# An antibody Fv against a class I SAM-dependent methyltransferase

The surface covered by the binder comprises two helices and the neighbouring loops and strands of a class I SAM-dependent methyltransferase from Gammaproteobacteria, possibly one domain of the protein. All structures and binding effects described here are computed predictions, not experimental measurements.

Target sequence: IESRRLVTDAAIIEAALALRPRRALDIGCGEGWLCRALAERGVAMCGADASPALIATARAVGGADYHVCSHADLSGVGLGRFDLLL

Starting Fv: VH: QVQLVQSGAEVKKPGASVKVSCKASGYNFTKRWIHWVRQAPGQGLEWMGEILPEFDLINYNEKFKSRVTMTRDTSTSTVYMELSSLRSEDTAVYYCARFSPYGRFDLWGQGTTVTVSS VL: DIQMTQSPSSLSASVGDRVTITCRASQGDEGGLAWYQQKPGKAPKLLIYSASTLYTGVPSRFSGSGSGTDFTFTISSLQPEDIATYYCQQSISFSGTFGQGTKLEIK

Co-folded model of the target and the binder:
């Protein structure tokens, strides 16, 4: 499971970075693993998740700008402009 | 020590090529974008392109795309920039720089002077 | 492409003066602006990122402010070692990302 996840994670990271995003939003970011991975490689990251508990965990680790927000509410929140949505 | 060390000065004739190296040390080389920026005498900074060594992802400034090639060797923590079909206006100092979204270019190589003269 | 307009293009000031340089972006920059110092014959050095955050080891006489399209870089009390060219850099696009530079000289 861990080795399959590492291969899948790398493929996701590479695919996102190949689009050359400057600022990206991770919708349903959970505790922020993808936000941190992309930020390490030079993407300005914002993460949104409906779970206050997961966002609290994500903020404690840091590495991106995190928001408690459902997918349906994203258009009304005013998070700014992104050149990639995940 | 965290640093980027570039190859030495080059003198070239018009029509030749130059390949500049940039060796990284003291940090995780593969996960950080390296950019190339040049500066002609008395001029400002001109962005040439970027490479992410981990995935060999490359983006070129369109002005140079037909003449520039960026490569990397992860075993030596080195990136390369090759500029072909040199002209006198390519005379410049060529810098490599490490990218950080929060600090932009927080680490620069010392520069490589390339002189193109007939 | 994003245009960066630095003002002034050159500036002459006395030791101890307050020096102000501005940078205007053609589009709003939500990631903030970076400022670099380049002394003759040397690579640029990062001074300020995210518009106002001093990079590690940068003297406190340097500061930055601004948001959106208008950004300001300030040296509160000019020192002789501050002779350099200063560049702003926007965070939105890499192509054409630098201002044209401001050459600072001591009277």
């Amino acid at each position: 499971i861990e080795s399959r996840r590492l291969v899948t994670d790398a493929a996701i990271i590479e695919a996102a970075l190949a689009l050359r995003p400057r600022r990206a939003l991770d919708i349903g970011c959970g505790e922020g693993w993808l936000c941190r991975a992309l930020a390490e490689r030079g993407v300005a990251m914002c993460g949104a998740d409906a779970s206050p508990a997961l966002i609290a965990t994500a903020r404690a680790v840091g590495g991106a700008d995190y928001h408690v927000c459902s997918h349906a509410d994203l258009s009304g929140v005013g998070l700014g402009r992104f050149d990639l949505l995940l | 020590q965290v640093q980027l060390v570039q190859s030495g000065a080059e003198v070239k004739k018009p029509g030749a090529s130059v390949k500049v190296s940039c060796k990284a040390s003291g940090y995780n080389f593969t996960k950080r974008w390296i950019h190339w920026v040049r500066q002609a005498p008395g001029q400002g900074l001109e962005w040439m392109g970027e490479i992410l060594p981990e995935f060999d992802l490359i983006n070129y400034n369109e002005k140079f795309k037909s003449r520039v090639t960026m490569t990397r060797d992860t075993s030596t923590s080195t990136v390369y920039m090759e500029l072909s079909s040199l002209r006198s206006e390519d005379t410049a100092v060529y810098y490599c720089a490490r990218f950080s979204p929060y600090g932009r270019f927080d680490l620069w190589g010392q520069g490589t002077t390339v002189t193109v003269s007939s | 492409d994003i245009q960066m307009t630095q003002s002034p293009s050159s500036l002459s000031a006395s030791v101890g003066d307050r020096v102000t340089i501005t940078c205007r972006a053609s589009q709003g920059d939500e990631g903030g602006l970076a400022w670099y110092q380049q002394k003759p014959g040397k690579a640029p050095k990062l001074l300020i990122y995210s518009a106002s955050t001093l990079y590690t080891g940068v003297p406190s006489r340097f500061s930055g402010s601004g948001s959106g399209t208008d950004f300001t870089f300030t040296i509160s009390s000019l020192q002789p070692e501050d002779i350099a060219t200063y560049y702003c850099q926007q965070s939105i696009s890499f192509s054409g990302t630098f201002g044209q530079g401001t050459k600072l000289e001591i009277k």

Numbering is sequential along each chain. Binder residues are identified as heavy-chain or light-chain. Each design is compared with the reference, the best design so far, initially the starting Fv.

## Design 1

The predicted effect of substituting heavy-chain Phe55 to His and Tyr102 to Ile, with light-chain Gly28 to Ala, is much weaker binding. No reliable pose emerges. Of the three original residues, only Phe55 holds steady contacts, against target Ile13, Glu14 and Leu17, and polar histidine may suit this largely hydrophobic patch poorly.

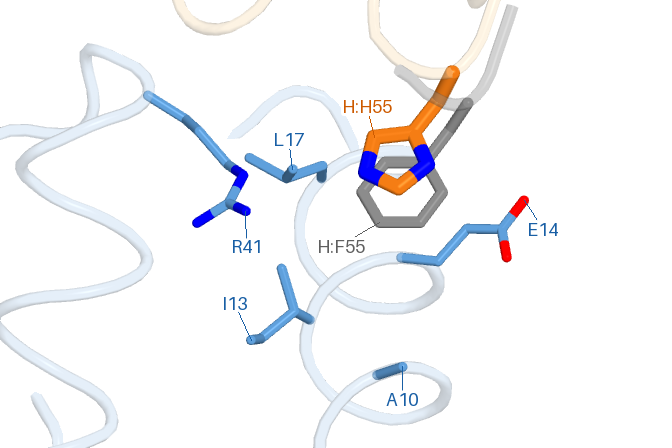
Heavy-chain Phe55 to His near target Ile13, Glu14 and Leu17, with the old side chain gray, the new one orange and target residues blue. In every panel, a dashed line is a polar contact in that particular model; some don't hold up in repeat predictions, and the text doesn't count them.

## Design 2

With heavy-chain Glu54 to Arg, Phe99 to Tyr and Pro101 to Gly included, the binder is predicted to underperform the reference badly. Its placement is uncertain. Arginine would replace a salt bridge to target Arg41 with like charges, while the other substitutions alter both residues lying against target Gly42.

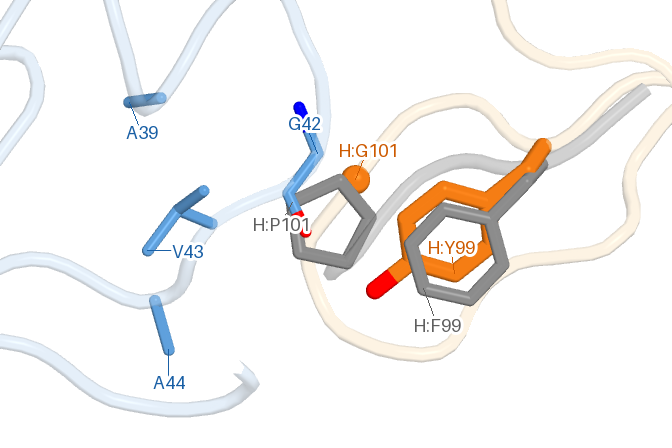
Heavy-chain Phe99 to Tyr and Pro101 to Gly, overlaid on the reference pose near target Gly42.

## Design 3

Assuming the binder acquires heavy-chain Pro101 to Tyr with light-chain Glu30 to Thr and Ser93 to Trp, the modelled complex is less stable. Tyr101 rests on target Ala39 and Glu40 instead of Gly42, and Trp93 only grazes the target. Thr30 gives up a salt bridge to target Arg23, a plausible cost.

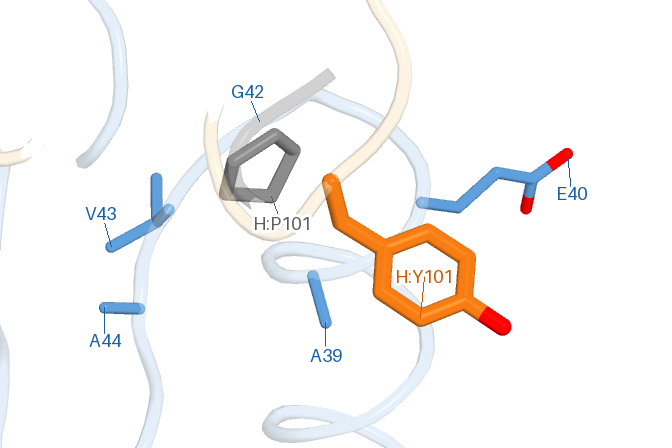
Heavy-chain Pro101 to Tyr near target Ala39, Glu40 and Gly42.

## Design 4

Engineered into the reference, heavy-chain Glu54 to Trp and Leu57 to Tyr, with light-chain Gly28 to Tyr, greatly loosen predicted binding. The complex cannot be modelled with confidence. Tryptophan cannot form a salt bridge with target Arg41, and tyrosine may be too bulky where Leu57 meets target Leu17 and Ala18.

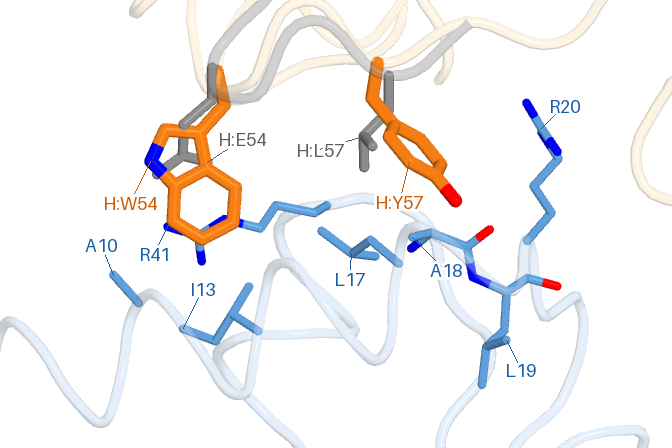
Heavy-chain Leu57 to Tyr and Glu54 to Trp, overlaid on the reference pose near target Leu17, Ala18 and Arg41.

## Design 5

Heavy-chain Phe29 to Ile and Ile58 to Thr, with light-chain Ser93 to Pro, are expected to leave binding neither stronger nor weaker. None of these positions has a steady contact beforehand, and afterwards only Pro93 brushes target Asp83. Elsewhere, heavy-chain contacts with target Arg41 and Gly42 are traded for others with Arg22 and Leu17, perhaps evenly.

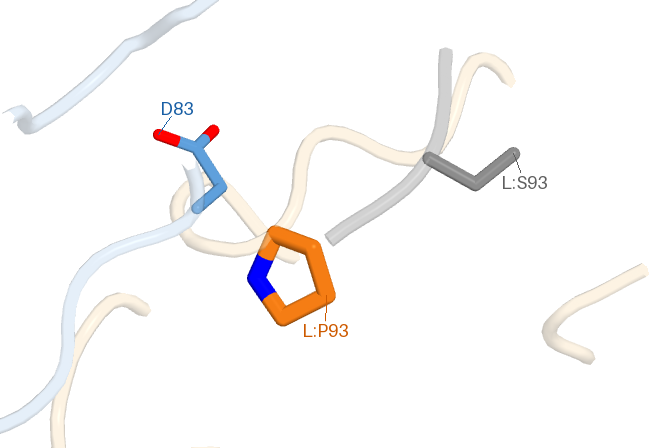
Light-chain Ser93 to Pro near target Asp83, with the old binder overlaid on the new pose.

## Design 6

As long as it carries heavy-chain Leu57 to Tyr with light-chain Glu30 to Thr and Ile92 to Asp, the binder is expected to fall far behind the reference. No dependable pose is found. Tyr57 recurs from design 4, again suggesting crowding at target Leu17 and Ala18, although the bridge to target Arg23 is also removed.

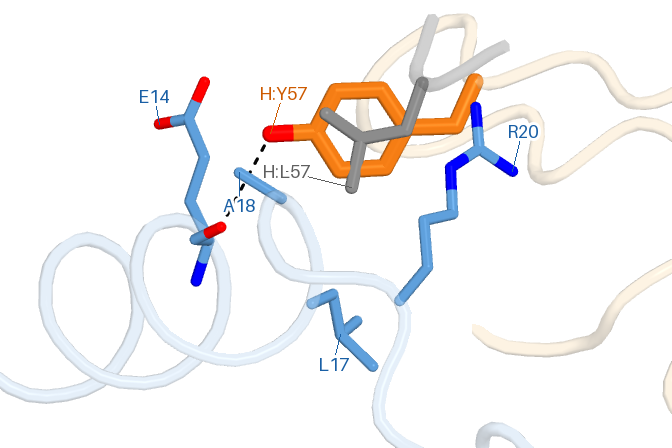
Heavy-chain Leu57 to Tyr near target Leu17 and Ala18.

## Design 7

Given light-chain Gly32 to Phe, Ser93 to Arg and Phe94 to Leu, the complex is predicted to be more stable. Where glycine offers no side chain, Phe32 lies against target Arg22, Arg23 and Ala44, and heavy-chain Tyr102 now reaches Ala44 too. Arg93 has no steady partner and Leu94 just meets target Arg20, so the added ring is the likeliest contributor, though it is not tested alone. This design becomes the reference.

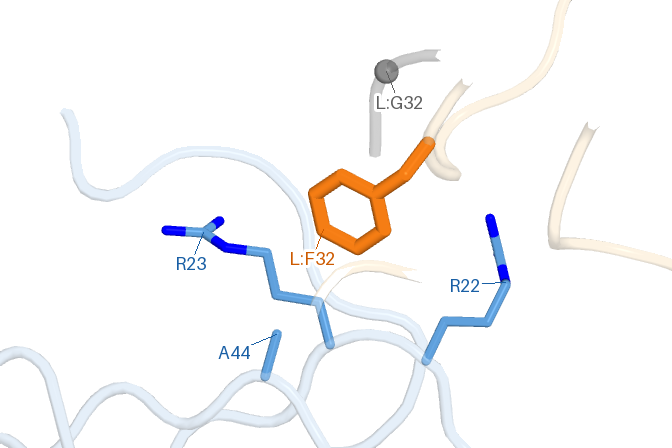
Light-chain Gly32 to Phe near target Arg22, Arg23 and Ala44, with the old binder overlaid on the new pose.

## Design 8

Introduced into this reference, heavy-chain Arg32 to Lys, Trp33 to Phe and Ser100 to Gln tighten predicted binding. Lys32 packs against target Glu40 and hydrogen-bonds to its backbone, where arginine makes only glancing contact. Phe33 exchanges tryptophan's hydrogen bond to the target Arg41 backbone for packing on Arg20. Gln100, like serine, skims target Gly42, while heavy-chain Pro101 gains target Ala39 and Val43. The smaller ring may let the loops settle closer. All three substitutions pass into the new reference.

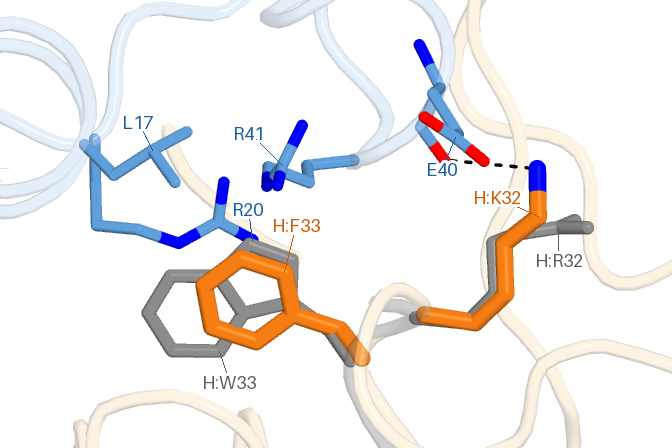
Heavy-chain Trp33 to Phe and Arg32 to Lys near target Arg20, Glu40 and Arg41.

## Design 9

The computed effect of heavy-chain Phe55 to Ile and Tyr102 to Val, with light-chain Ile92 to Val, is far weaker binding. The pose is unresolved. Both aromatic rings contact the target in the reference, Phe55 on the first helix and Tyr102 on Ala44, and smaller branched side chains probably cannot cover the same surface.

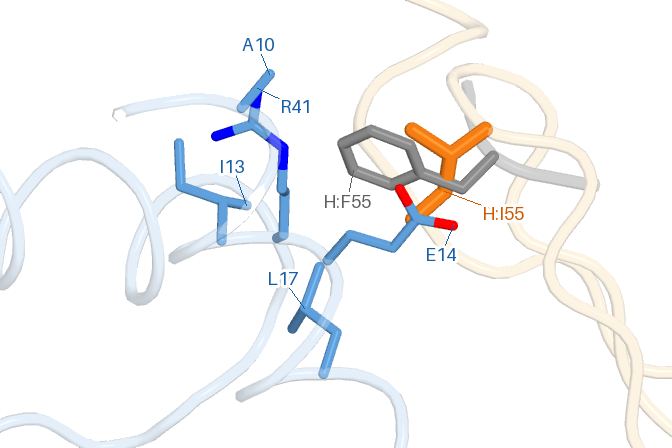
Heavy-chain Phe55 to Ile near target Ile13, Glu14 and Leu17.

## Design 10

With heavy-chain Glu50 to Asp and light-chain Glu30 to Phe and Phe32 to Ser, the binder is expected to underperform the reference. Asp50 retains glutamate's salt bridge to target Arg20, and Phe30 adds packing on target Arg22, Arg81 and Asp83. Ser32, however, loses target Arg23 and Ala44 and scarcely reaches Arg22, suggesting that a ring is more useful at position 32 than at 30.

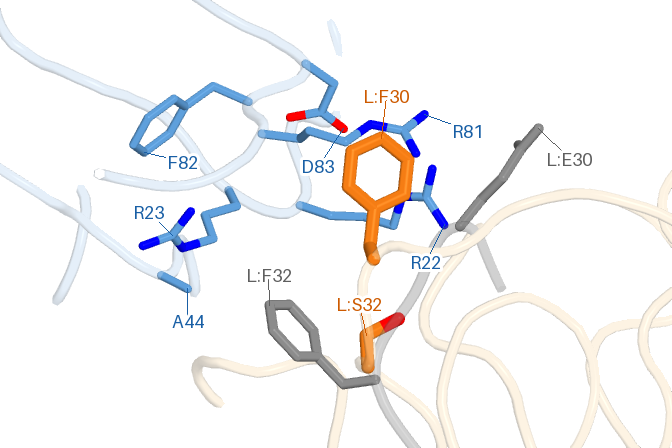
Light-chain Glu30 to Phe and Phe32 to Ser near target Arg22, Arg23, Ala44 and Arg81.

## Design 11

Assuming heavy-chain Leu52 to Glu with light-chain Glu30 to Asp and Leu94 to Tyr, the computed complex is less stable. Glu52 and Asp30 gain salt bridges to target Arg41 and Arg81 respectively, and Tyr94 keeps leucine's contact with target Arg20. Heavy-chain Lys31, however, loses its bridge to target Glu40. Placing a charge against target Leu17, as Glu52 does, may also be costly.

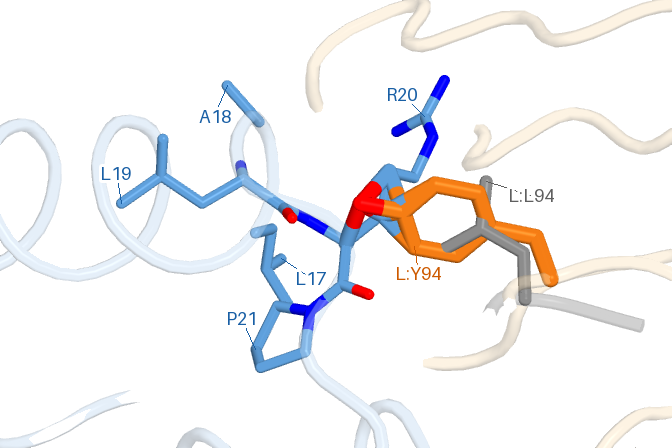
Light-chain Leu94 to Tyr near target Arg20.

## Design 12

Built into the reference, heavy-chain Pro101 to Phe with light-chain Glu30 to Asp and Ser91 to Trp loosens modelled binding. Phe101 keeps target Gly42 and Val43 but loses Ala39, while Trp91 increases contact with target Arg22 and Asp30 remains peripheral. As in design 3, an aromatic ring may fit poorly in proline's place.

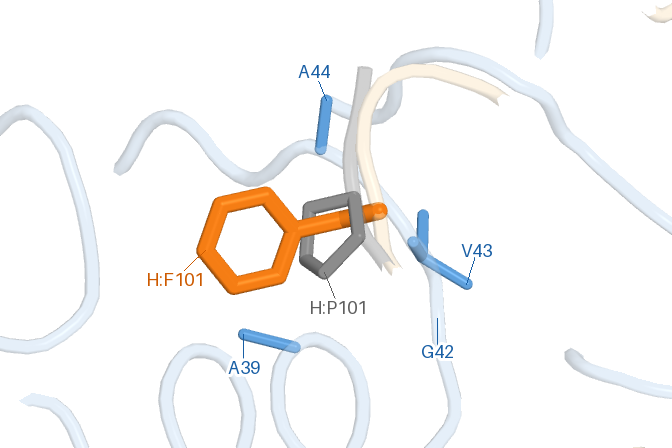
Heavy-chain Pro101 to Phe near target Ala39, Gly42 and Val43.

## Design 13

The likely effect of heavy-chain Asn59 to Arg and Pro101 to Gln, with light-chain Ile92 to Val, is little change in predicted binding. Gln101 preserves packing on target Ala39 and Gly42 and hydrogen-bonds to the Val43 backbone, apparently an adequate replacement for proline. Arg59 leans on target Arg20, where like charges may offset the gain, and Val92 loses only a marginal contact. The reference is retained.

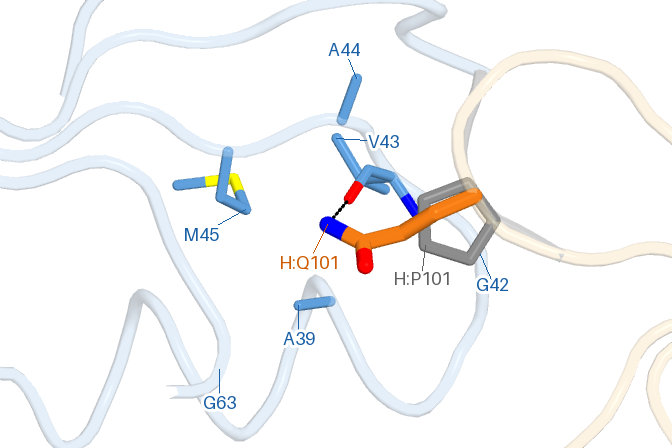
Heavy-chain Pro101 to Gln near target Ala39, Gly42 and Val43.

## Design 14

As long as heavy-chain Glu54 to Trp is included with light-chain Gly31 to Asp and Ser91 to Trp, predicted binding falls far below the reference. Trp54 covers target Ala10, Ile13 and Arg41, but the salt bridge disappears and heavy-chain Phe55 loses Ile13. Asp31 finds no partner, and Trp91's packing and backbone hydrogen bond with target Arg22 apparently cannot compensate.

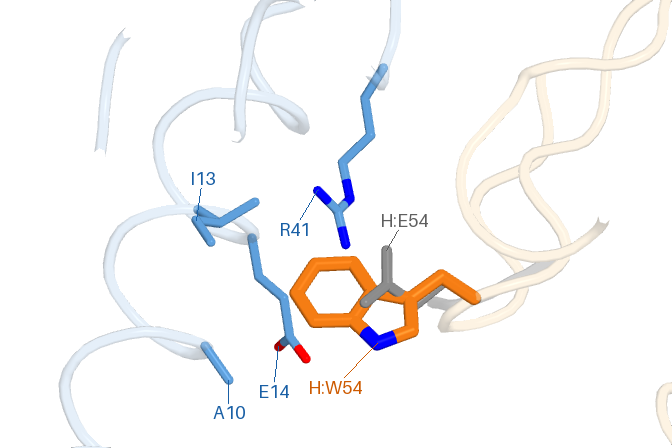
Heavy-chain Glu54 to Trp near target Ala10, Ile13 and Arg41.

## Design 15

Should the binder acquire heavy-chain Glu54 to Ile and Phe55 to Pro with light-chain Gly31 to Ser, the predicted complex is much less stable. Ile54 and Ser31 make no steady contact, and Pro55 retains only target Glu14. The bridge to target Arg41 and the cover over Ile13 and Leu17 vanish together, which probably explains the decline.

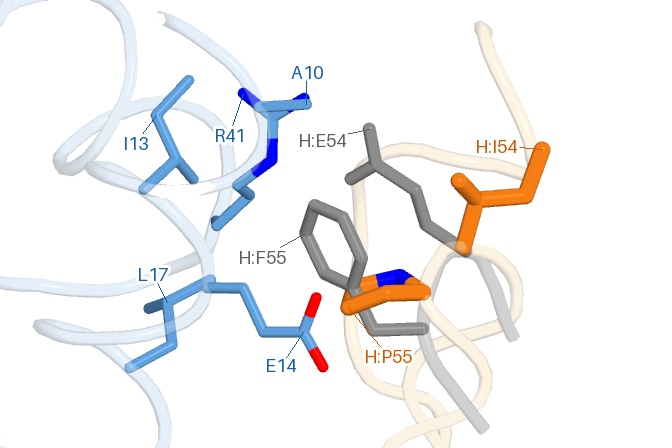
Heavy-chain Glu54 to Ile and Phe55 to Pro near target Ile13, Glu14, Leu17 and Arg41.

## Design 16

Engineered into the reference, heavy-chain Lys32 to Arg and Phe33 to Tyr, with light-chain Arg93 to Pro, sharply loosen predicted binding. Arg32 reproduces lysine's contacts with target Glu40, so the cause probably lies elsewhere. Tyr33 leaves target Arg20, as does light-chain Leu94, and Pro93 removes the salt bridge that Arg93 forms with target Asp83 in this reference.

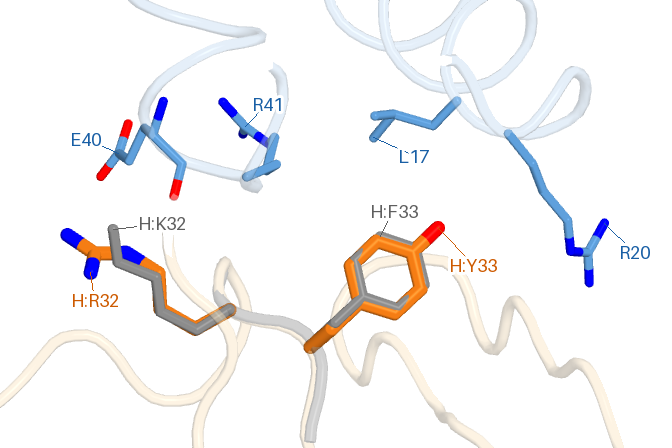
Heavy-chain Lys32 to Arg and Phe33 to Tyr near target Arg20, Glu40 and Arg41.

## What the target favors

Design 8 is the best overall, with a confidently modelled interface and far stronger predicted binding than the start. It carries light-chain Phe32, Arg93 and Leu94 and heavy-chain Lys32, Phe33 and Gln100.

Final Fv: VH: QVQLVQSGAEVKKPGASVKVSCKASGYNFTKKFIHWVRQAPGQGLEWMGEILPEFDLINYNEKFKSRVTMTRDTSTSTVYMELSSLRSEDTAVYYCARFQPYGRFDLWGQGTTVTVSS VL: DIQMTQSPSSLSASVGDRVTITCRASQGDEGFLAWYQQKPGKAPKLLIYSASTLYTGVPSRFSGSGSGTDFTFTISSLQPEDIATYYCQQSIRLSGTFGQGTKLEIK

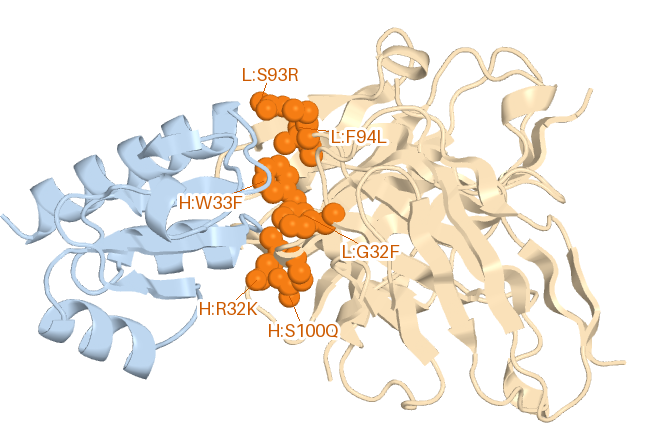
The final complex, with the target pale blue, the binder pale orange and side chains differing from the start as orange spheres.

The predictions favor hydrophobic cover of the target helix from Ile13 to Ala18 by heavy-chain Phe55 and Leu57. Around it they favor complementary charges: heavy-chain Glu54, Glu50 and Lys31 opposite target Arg41, Arg20 and Glu40 respectively, and light-chain Arg93 opposite Asp83. A basic residue at heavy-chain 32 also engages Glu40.

The target's long arginine side chains offer packing surfaces as well, Arg20 for heavy-chain Phe33 and light-chain Leu94, and Arg22 and Arg23 for light-chain Phe32. The stretch from target Ala39 to Ala44 suits proline or glutamine at heavy-chain 101, flanked by aromatic Phe99 and Tyr102.

The predictions disfavor replacing heavy-chain Glu54 or Phe55, placing aromatic rings at heavy-chain 57 or 101, and shrinking light-chain Phe32. Because substitutions are always tested in groups, each of these preferences remains an inference.